Target, a ChlI/MoxR AAA lid domain-containing protein from the TACK group: MKKYIVEIVNKIRSMKEIRIGPGPRASIWLYKGSRALAFIEGRGYVIPDDVKKIALLAIPHRFKLKPEVDIEPIEIVRKALEEVEVPKL

Starting design, a 91-residue minibinder: QSAAAERLDQAERRVRELLRRSGSGDRALRNFLRAVRIIKDLIKDIMADLEDMDPEDRAEAVERMAVVRHLPSAVVKRLRRLQAEADAASQ

The target site is mostly helical. It offers nonpolar side chains at Trp29, Ala36, Leu37, Phe39, Ile40 and Leu57, and basic ones at Arg25, Lys32, Arg35 and Lys53, with His61, Arg62 and Lys64 on a loop. The binder meets it with its second and third helices. Every structure and every effect on binding here is predicted by a computer model, and none is measured. Changes are always made in the binder, each time to the best design so far.

What happens when Ala35, in helix 2 against target Phe39 and Ile40, changes to Trp?

Result: The candidate is inferior by the score, and the model cannot place it reliably. The bulky ring probably lacks room between the helices.

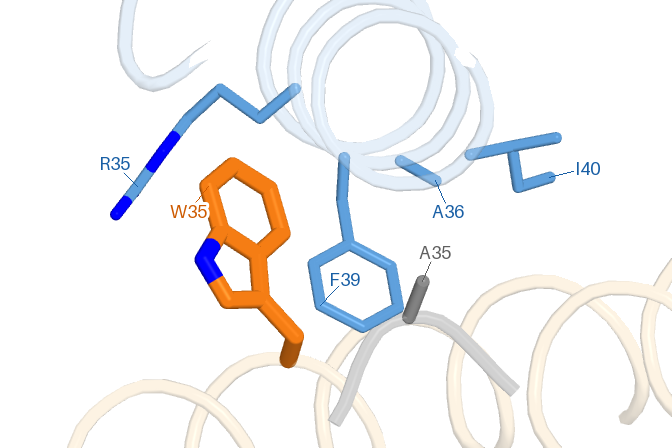
Ala35 to Trp near target Phe39 and Ile40, with the old side chain gray, the new one orange and the target's residues blue. Dashes in these pictures mark polar contacts in a single prediction; some don't hold up in repeat predictions, and the text doesn't count them.

What about Ala35 to Gly, together with Asp54 to Pro in a loop that makes no lasting target contact?

Result: This pair is superior by the score, and both changes are kept. Gly35 only grazes target Ala36, Phe39 and Ile40, while binder Asn31 gains contact with Phe39. Glycine may let the helix settle closer, or proline may stiffen the loop; their effects cannot be separated.

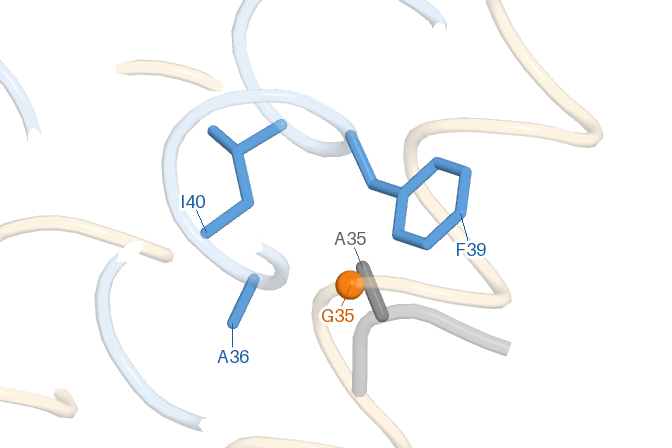
Ala35 to Gly beside target Ala36, Phe39 and Ile40.

Asp49, in helix 2, forms salt bridges with target Arg25 and Arg62. How does Asp49 to Tyr fare?

Result: The score is about level, so Asp49 stays. Tyrosine gives up both bridges and rests against target His61. Binder Asp45 picks up Arg62, which may offset the loss.

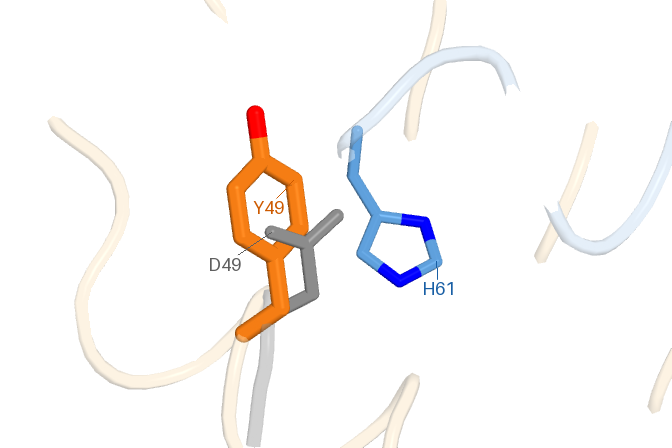
Asp49 to Tyr with target His61, the old binder laid onto the new pose.

Ile46 touches target Trp29, and Arg64, in helix 3, lies near the like charge of target Arg62. What follows from Ile46 to Ser with Arg64 to Tyr?

Result: By the score, the pair is inferior. Ser46 still touches Trp29, while Tyr64 meets target Pro60 and Pro73 and hydrogen-bonds to Glu72. Reduced nonpolar cover on Trp29 could outweigh these gains, but either change may be responsible.

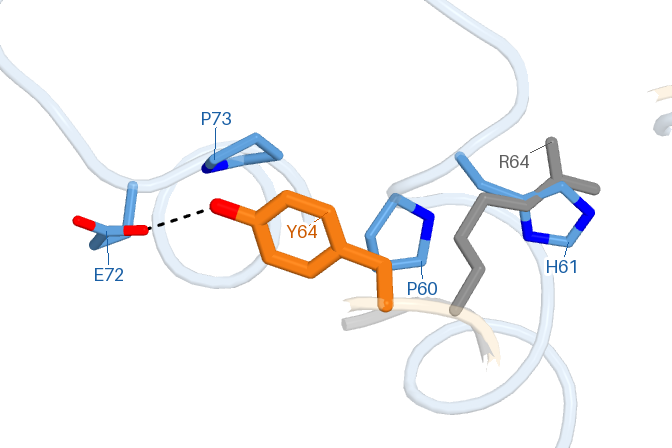
Arg64 to Tyr among target Pro60, His61, Glu72 and Pro73, the old binder laid onto the new pose.

What if Asp49 to Ile, at the two target arginines, accompanies Glu63 to Leu, beside target His61?

Result: The candidate is far inferior by the score and has no dependable binding pose. Removing two acids that face a basic patch is a plausible cause, though neither change is tested alone.

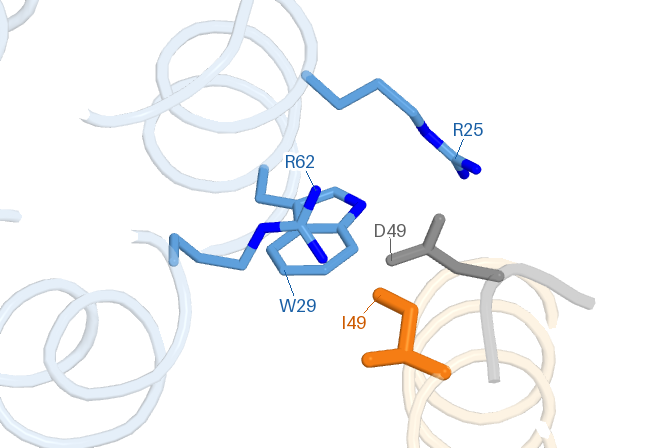
Asp49 to Ile near target Arg25, Trp29 and Arg62.

How does Arg64 to Ser do on its own, at the position next to target Arg62?

Result: Serine proves superior by the score and is carried forward. It sits against target His61, and salt bridges appear from binder Asp41 to target Lys32 and from binder Glu60 to target Lys64. A small neutral side chain probably relieves both repulsion and crowding.

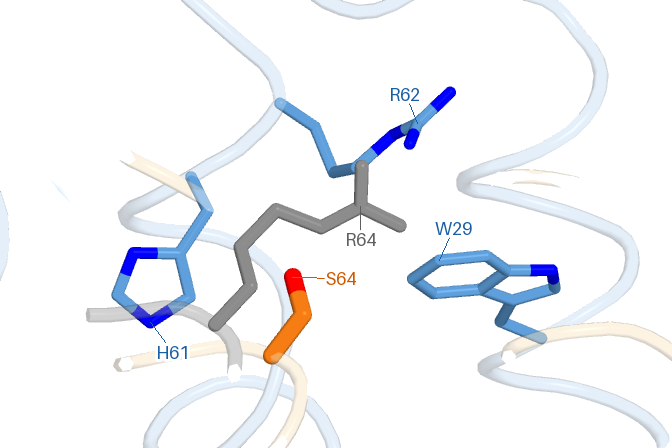
Arg64 to Ser near target Trp29, His61 and Arg62.

With Ser64 now against target His61, what does Ser64 to Val do?

Result: It yields a candidate far inferior by the score. Valine touches target Trp29 as well as His61, so the contacts do not explain the drop. Its branched, nonpolar shape may fit this spot poorly.

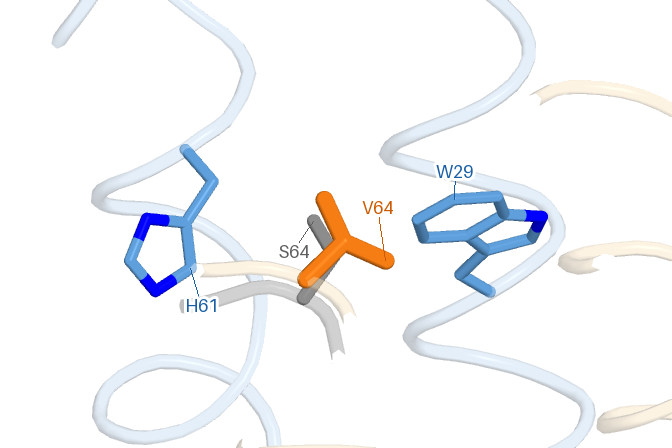
Ser64 to Val beside target Trp29 and His61.

Arg34, in helix 2, leans on target Phe39. What comes of Arg34 to Lys?

Result: The score hardly moves, and the change is not kept. Lysine also touches Phe39, presumably because either long side chain can lay its carbons along the ring.

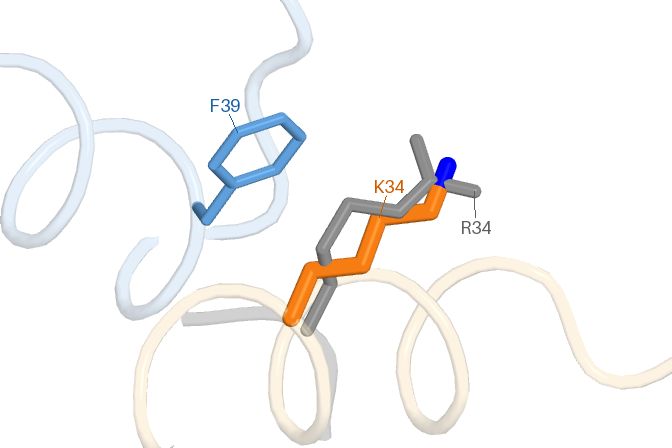
Arg34 to Lys beside target Phe39.

Val67, in helix 3, nestles against target Leu57 and Ala58. How does Val67 to Met compare?

Result: Methionine is inferior by the score. The binder shifts, Met67 reaches target Ile74 instead, and binder Asp41 and Asp45 lose their bridges to target Lys32. The longer side chain seems not to fit where valine does.

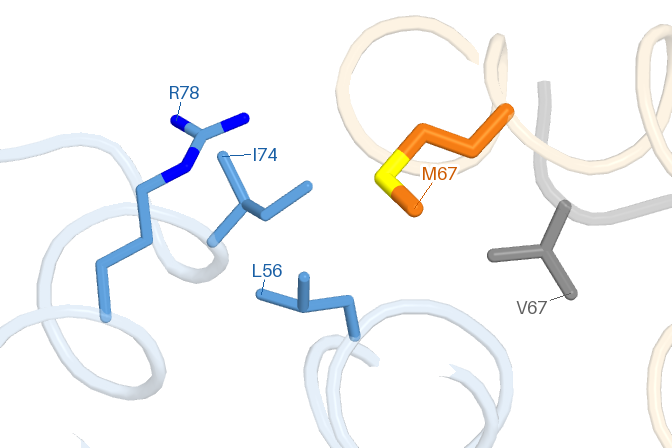
Val67 to Met near target Leu56, Ile74 and Arg78, the old binder laid onto the new pose.

Ile38 touches target Lys32, Ala36 and Phe39, and Asp41 pairs with that lysine. What is the effect of Ile38 to Trp plus Asp41 to Phe?

Result: The score marks this candidate as inferior. Trp38 keeps those contacts and adds target Arg35, but Phe41 only brushes Lys32. The lost salt bridge may matter, as may the added bulk.

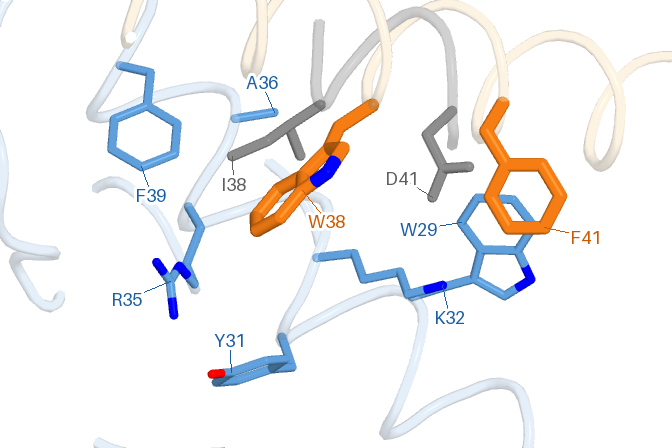
Ile38 to Trp and Asp41 to Phe near target Trp29, Lys32, Arg35, Ala36 and Phe39.

Asp49 bridges target Arg25 and Arg62, while Val75, in helix 3, touches target Ile40. What do Asp49 to Lys and Val75 to Phe do together?

Result: They are far inferior by the score, and no trustworthy pose emerges. Lysine would bring positive charge to two arginines, and phenylalanine might crowd Ile40. Either could account for the outcome.

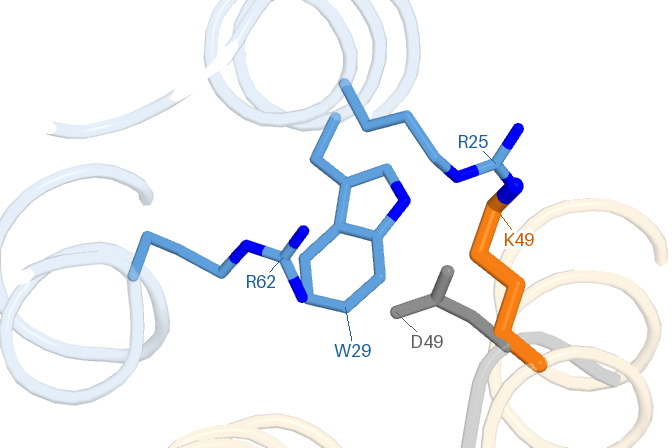
Asp49 to Lys near target Arg25, Trp29 and Arg62, the candidate laid onto the earlier pose.

Glu60 pairs with target Lys64, and binder Arg78 touches target Ile40 and hydrogen-bonds to its backbone. What about Glu60 to Trp with Arg78 to Ile?

Result: This candidate is far inferior by the score, and its placement is uncertain. Neither new side chain can make the old polar interaction, which may be why, though their shares are unknown.

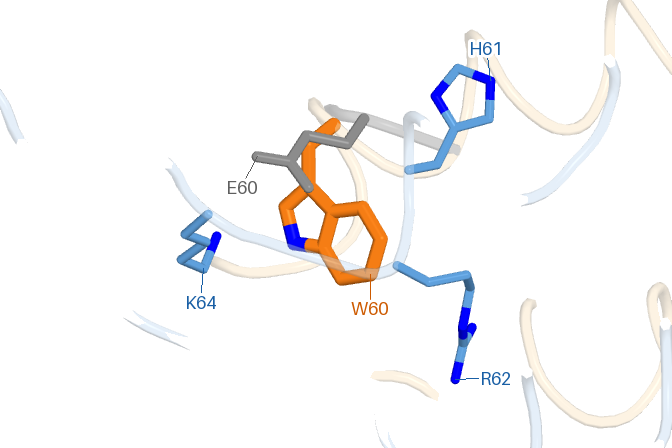
Glu60 to Trp near target His61, Arg62 and Lys64, the candidate laid onto the earlier pose.

What happens when Arg34 to Lys, at target Phe39, is combined with His70 to Tyr, in helix 3 at target Leu57?

Result: Superior by the score, the pair becomes the best design so far. Lys34 stays on Phe39, and Tyr70 spans target Lys53 and Leu57. Since Lys34 alone makes little difference, tyrosine probably supplies the gain by covering more nonpolar surface.

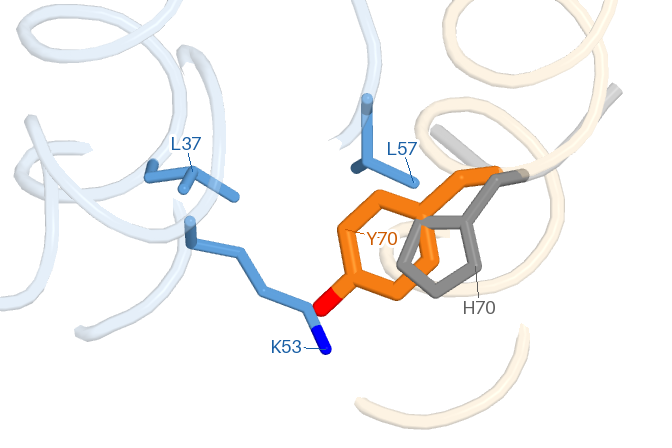
His70 to Tyr near target Leu37, Lys53 and Leu57.

Ile39, in helix 2, rests on target Ala36. How does Ile39 to Ala turn out?

Result: Alanine is superior by the score and is retained. It makes only faint contact with Ala36, but binder Ala66 now meets target Leu57, and binder Val67 forms a backbone-to-backbone hydrogen bond with that leucine. Less bulk probably lets the binder seat more snugly.

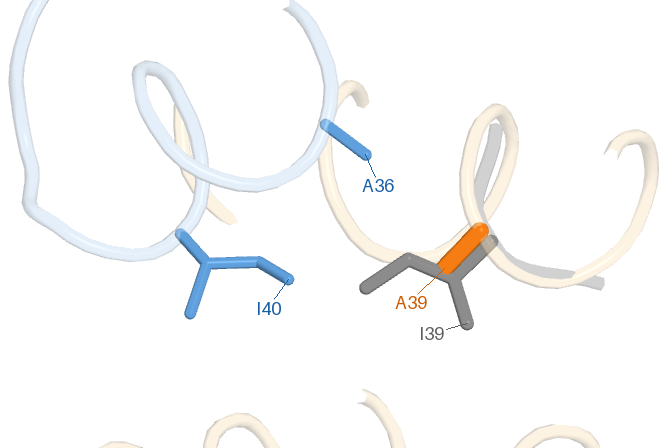
Ile39 to Ala beside target Ala36 and Ile40.

Ala3, in helix 1, has no regular contact with the target. What does Ala3 to Glu bring?

Result: The two designs are roughly tied by the score, and Ala3 remains. Glutamate also stays clear of the target, which likely explains the tie.

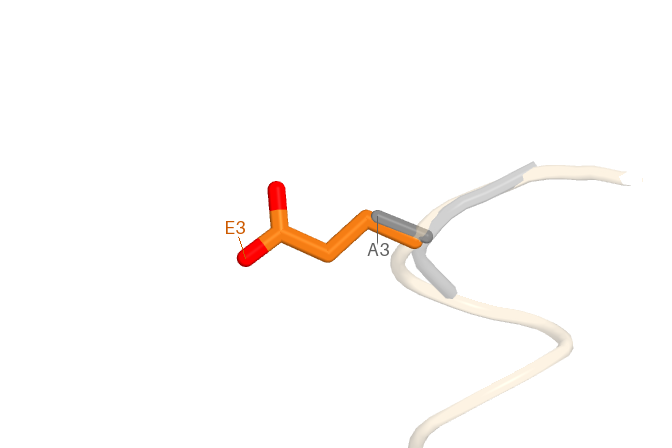
Ala3 to Glu, with no target residue close enough to draw.

Ala39 lightly touches target Ala36. What follows from Ala39 to Asn?

Result: By the score, asparagine is far inferior. It hydrogen-bonds to the backbone of Ala36, but binder Ile38 and Asp41 lose target Lys32, and binder Ala66 loses target Leu57. A larger, polar group in this tight, nonpolar spot probably unsettles the surrounding fit.

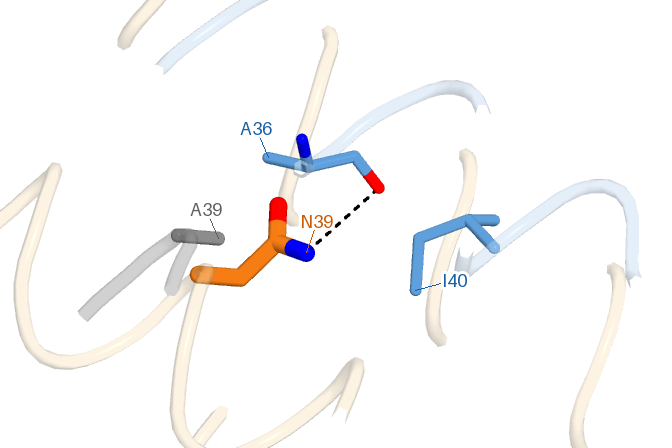
Ala39 to Asn beside target Ala36 and Ile40.

Ile38 now touches target Lys32, Arg35, Ala36 and Phe39, with Asp41 bridging to Lys32. How do Ile38 to Asp and Asp41 to Tyr fare?

Result: The combination comes out inferior by the score. Asp38 forms a salt bridge with Arg35 and keeps Ala36, but leaves Lys32 and Phe39. Tyr41 finds no lasting partner, and binder Asp45 also lets go of Lys32. One new bridge apparently cannot repay these combined losses.

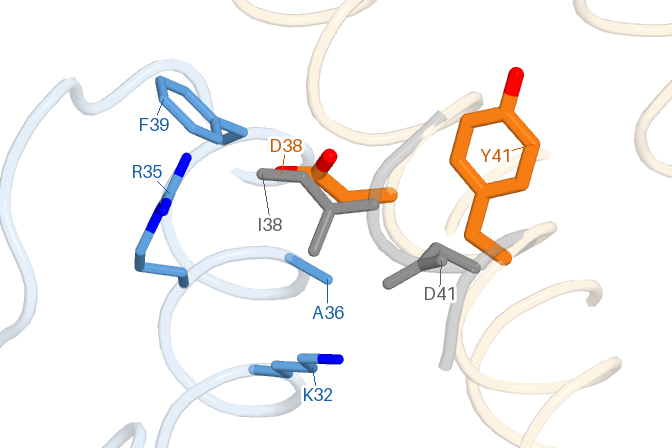
Ile38 to Asp and Asp41 to Tyr near target Lys32, Arg35, Ala36 and Phe39.

The best design overall carries Arg34 to Lys, Ala35 to Gly, Ile39 to Ala, Asp54 to Pro, Arg64 to Ser and His70 to Tyr. It is far superior to the start by the score, and its interface is predicted with confidence.

Final design: QSAAAERLDQAERRVRELLRRSGSGDRALRNFLKGVRIAKDLIKDIMADLEDMPPEDRAEAVESMAVVRYLPSAVVKRLRRLQAEADAASQ

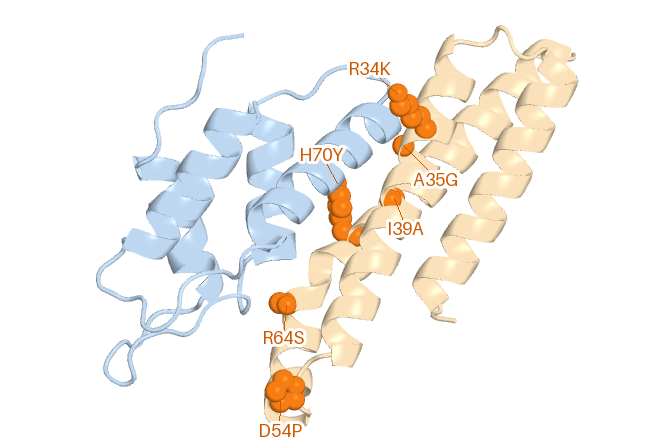
The whole final complex, with the target pale blue, the binder pale orange and the side chains that differ from the start as orange spheres.

For this target, the predictions favor a close nonpolar fit bordered by acids. Binder Ile38 covers target Ala36 and Phe39, Phe32 and Val75 meet target Ile40, and Leu42 and Ile46 meet target Trp29. Around target Leu57, compact Val67 and aromatic Tyr70 are preferred. Small side chains suit binder positions 35, 39 and 64, with glycine, alanine and serine in the best design.

The target's basic residues are matched by binder Asp41 and Asp45 at Lys32, Asp49 at Arg25 and Arg62, and Asp57 at Lys64, while binder Arg78 reaches the backbone of target Ile40. The evidence for these polar partners is less direct: most are changed only in pairs or not at all, and position 49 tolerates tyrosine.

The predictions argue against bulk at binder position 35, asparagine at 39, valine at 64, methionine at 67, and positive charge facing target Arg62. An extra contact is not favored when it comes at the expense of the surrounding fit.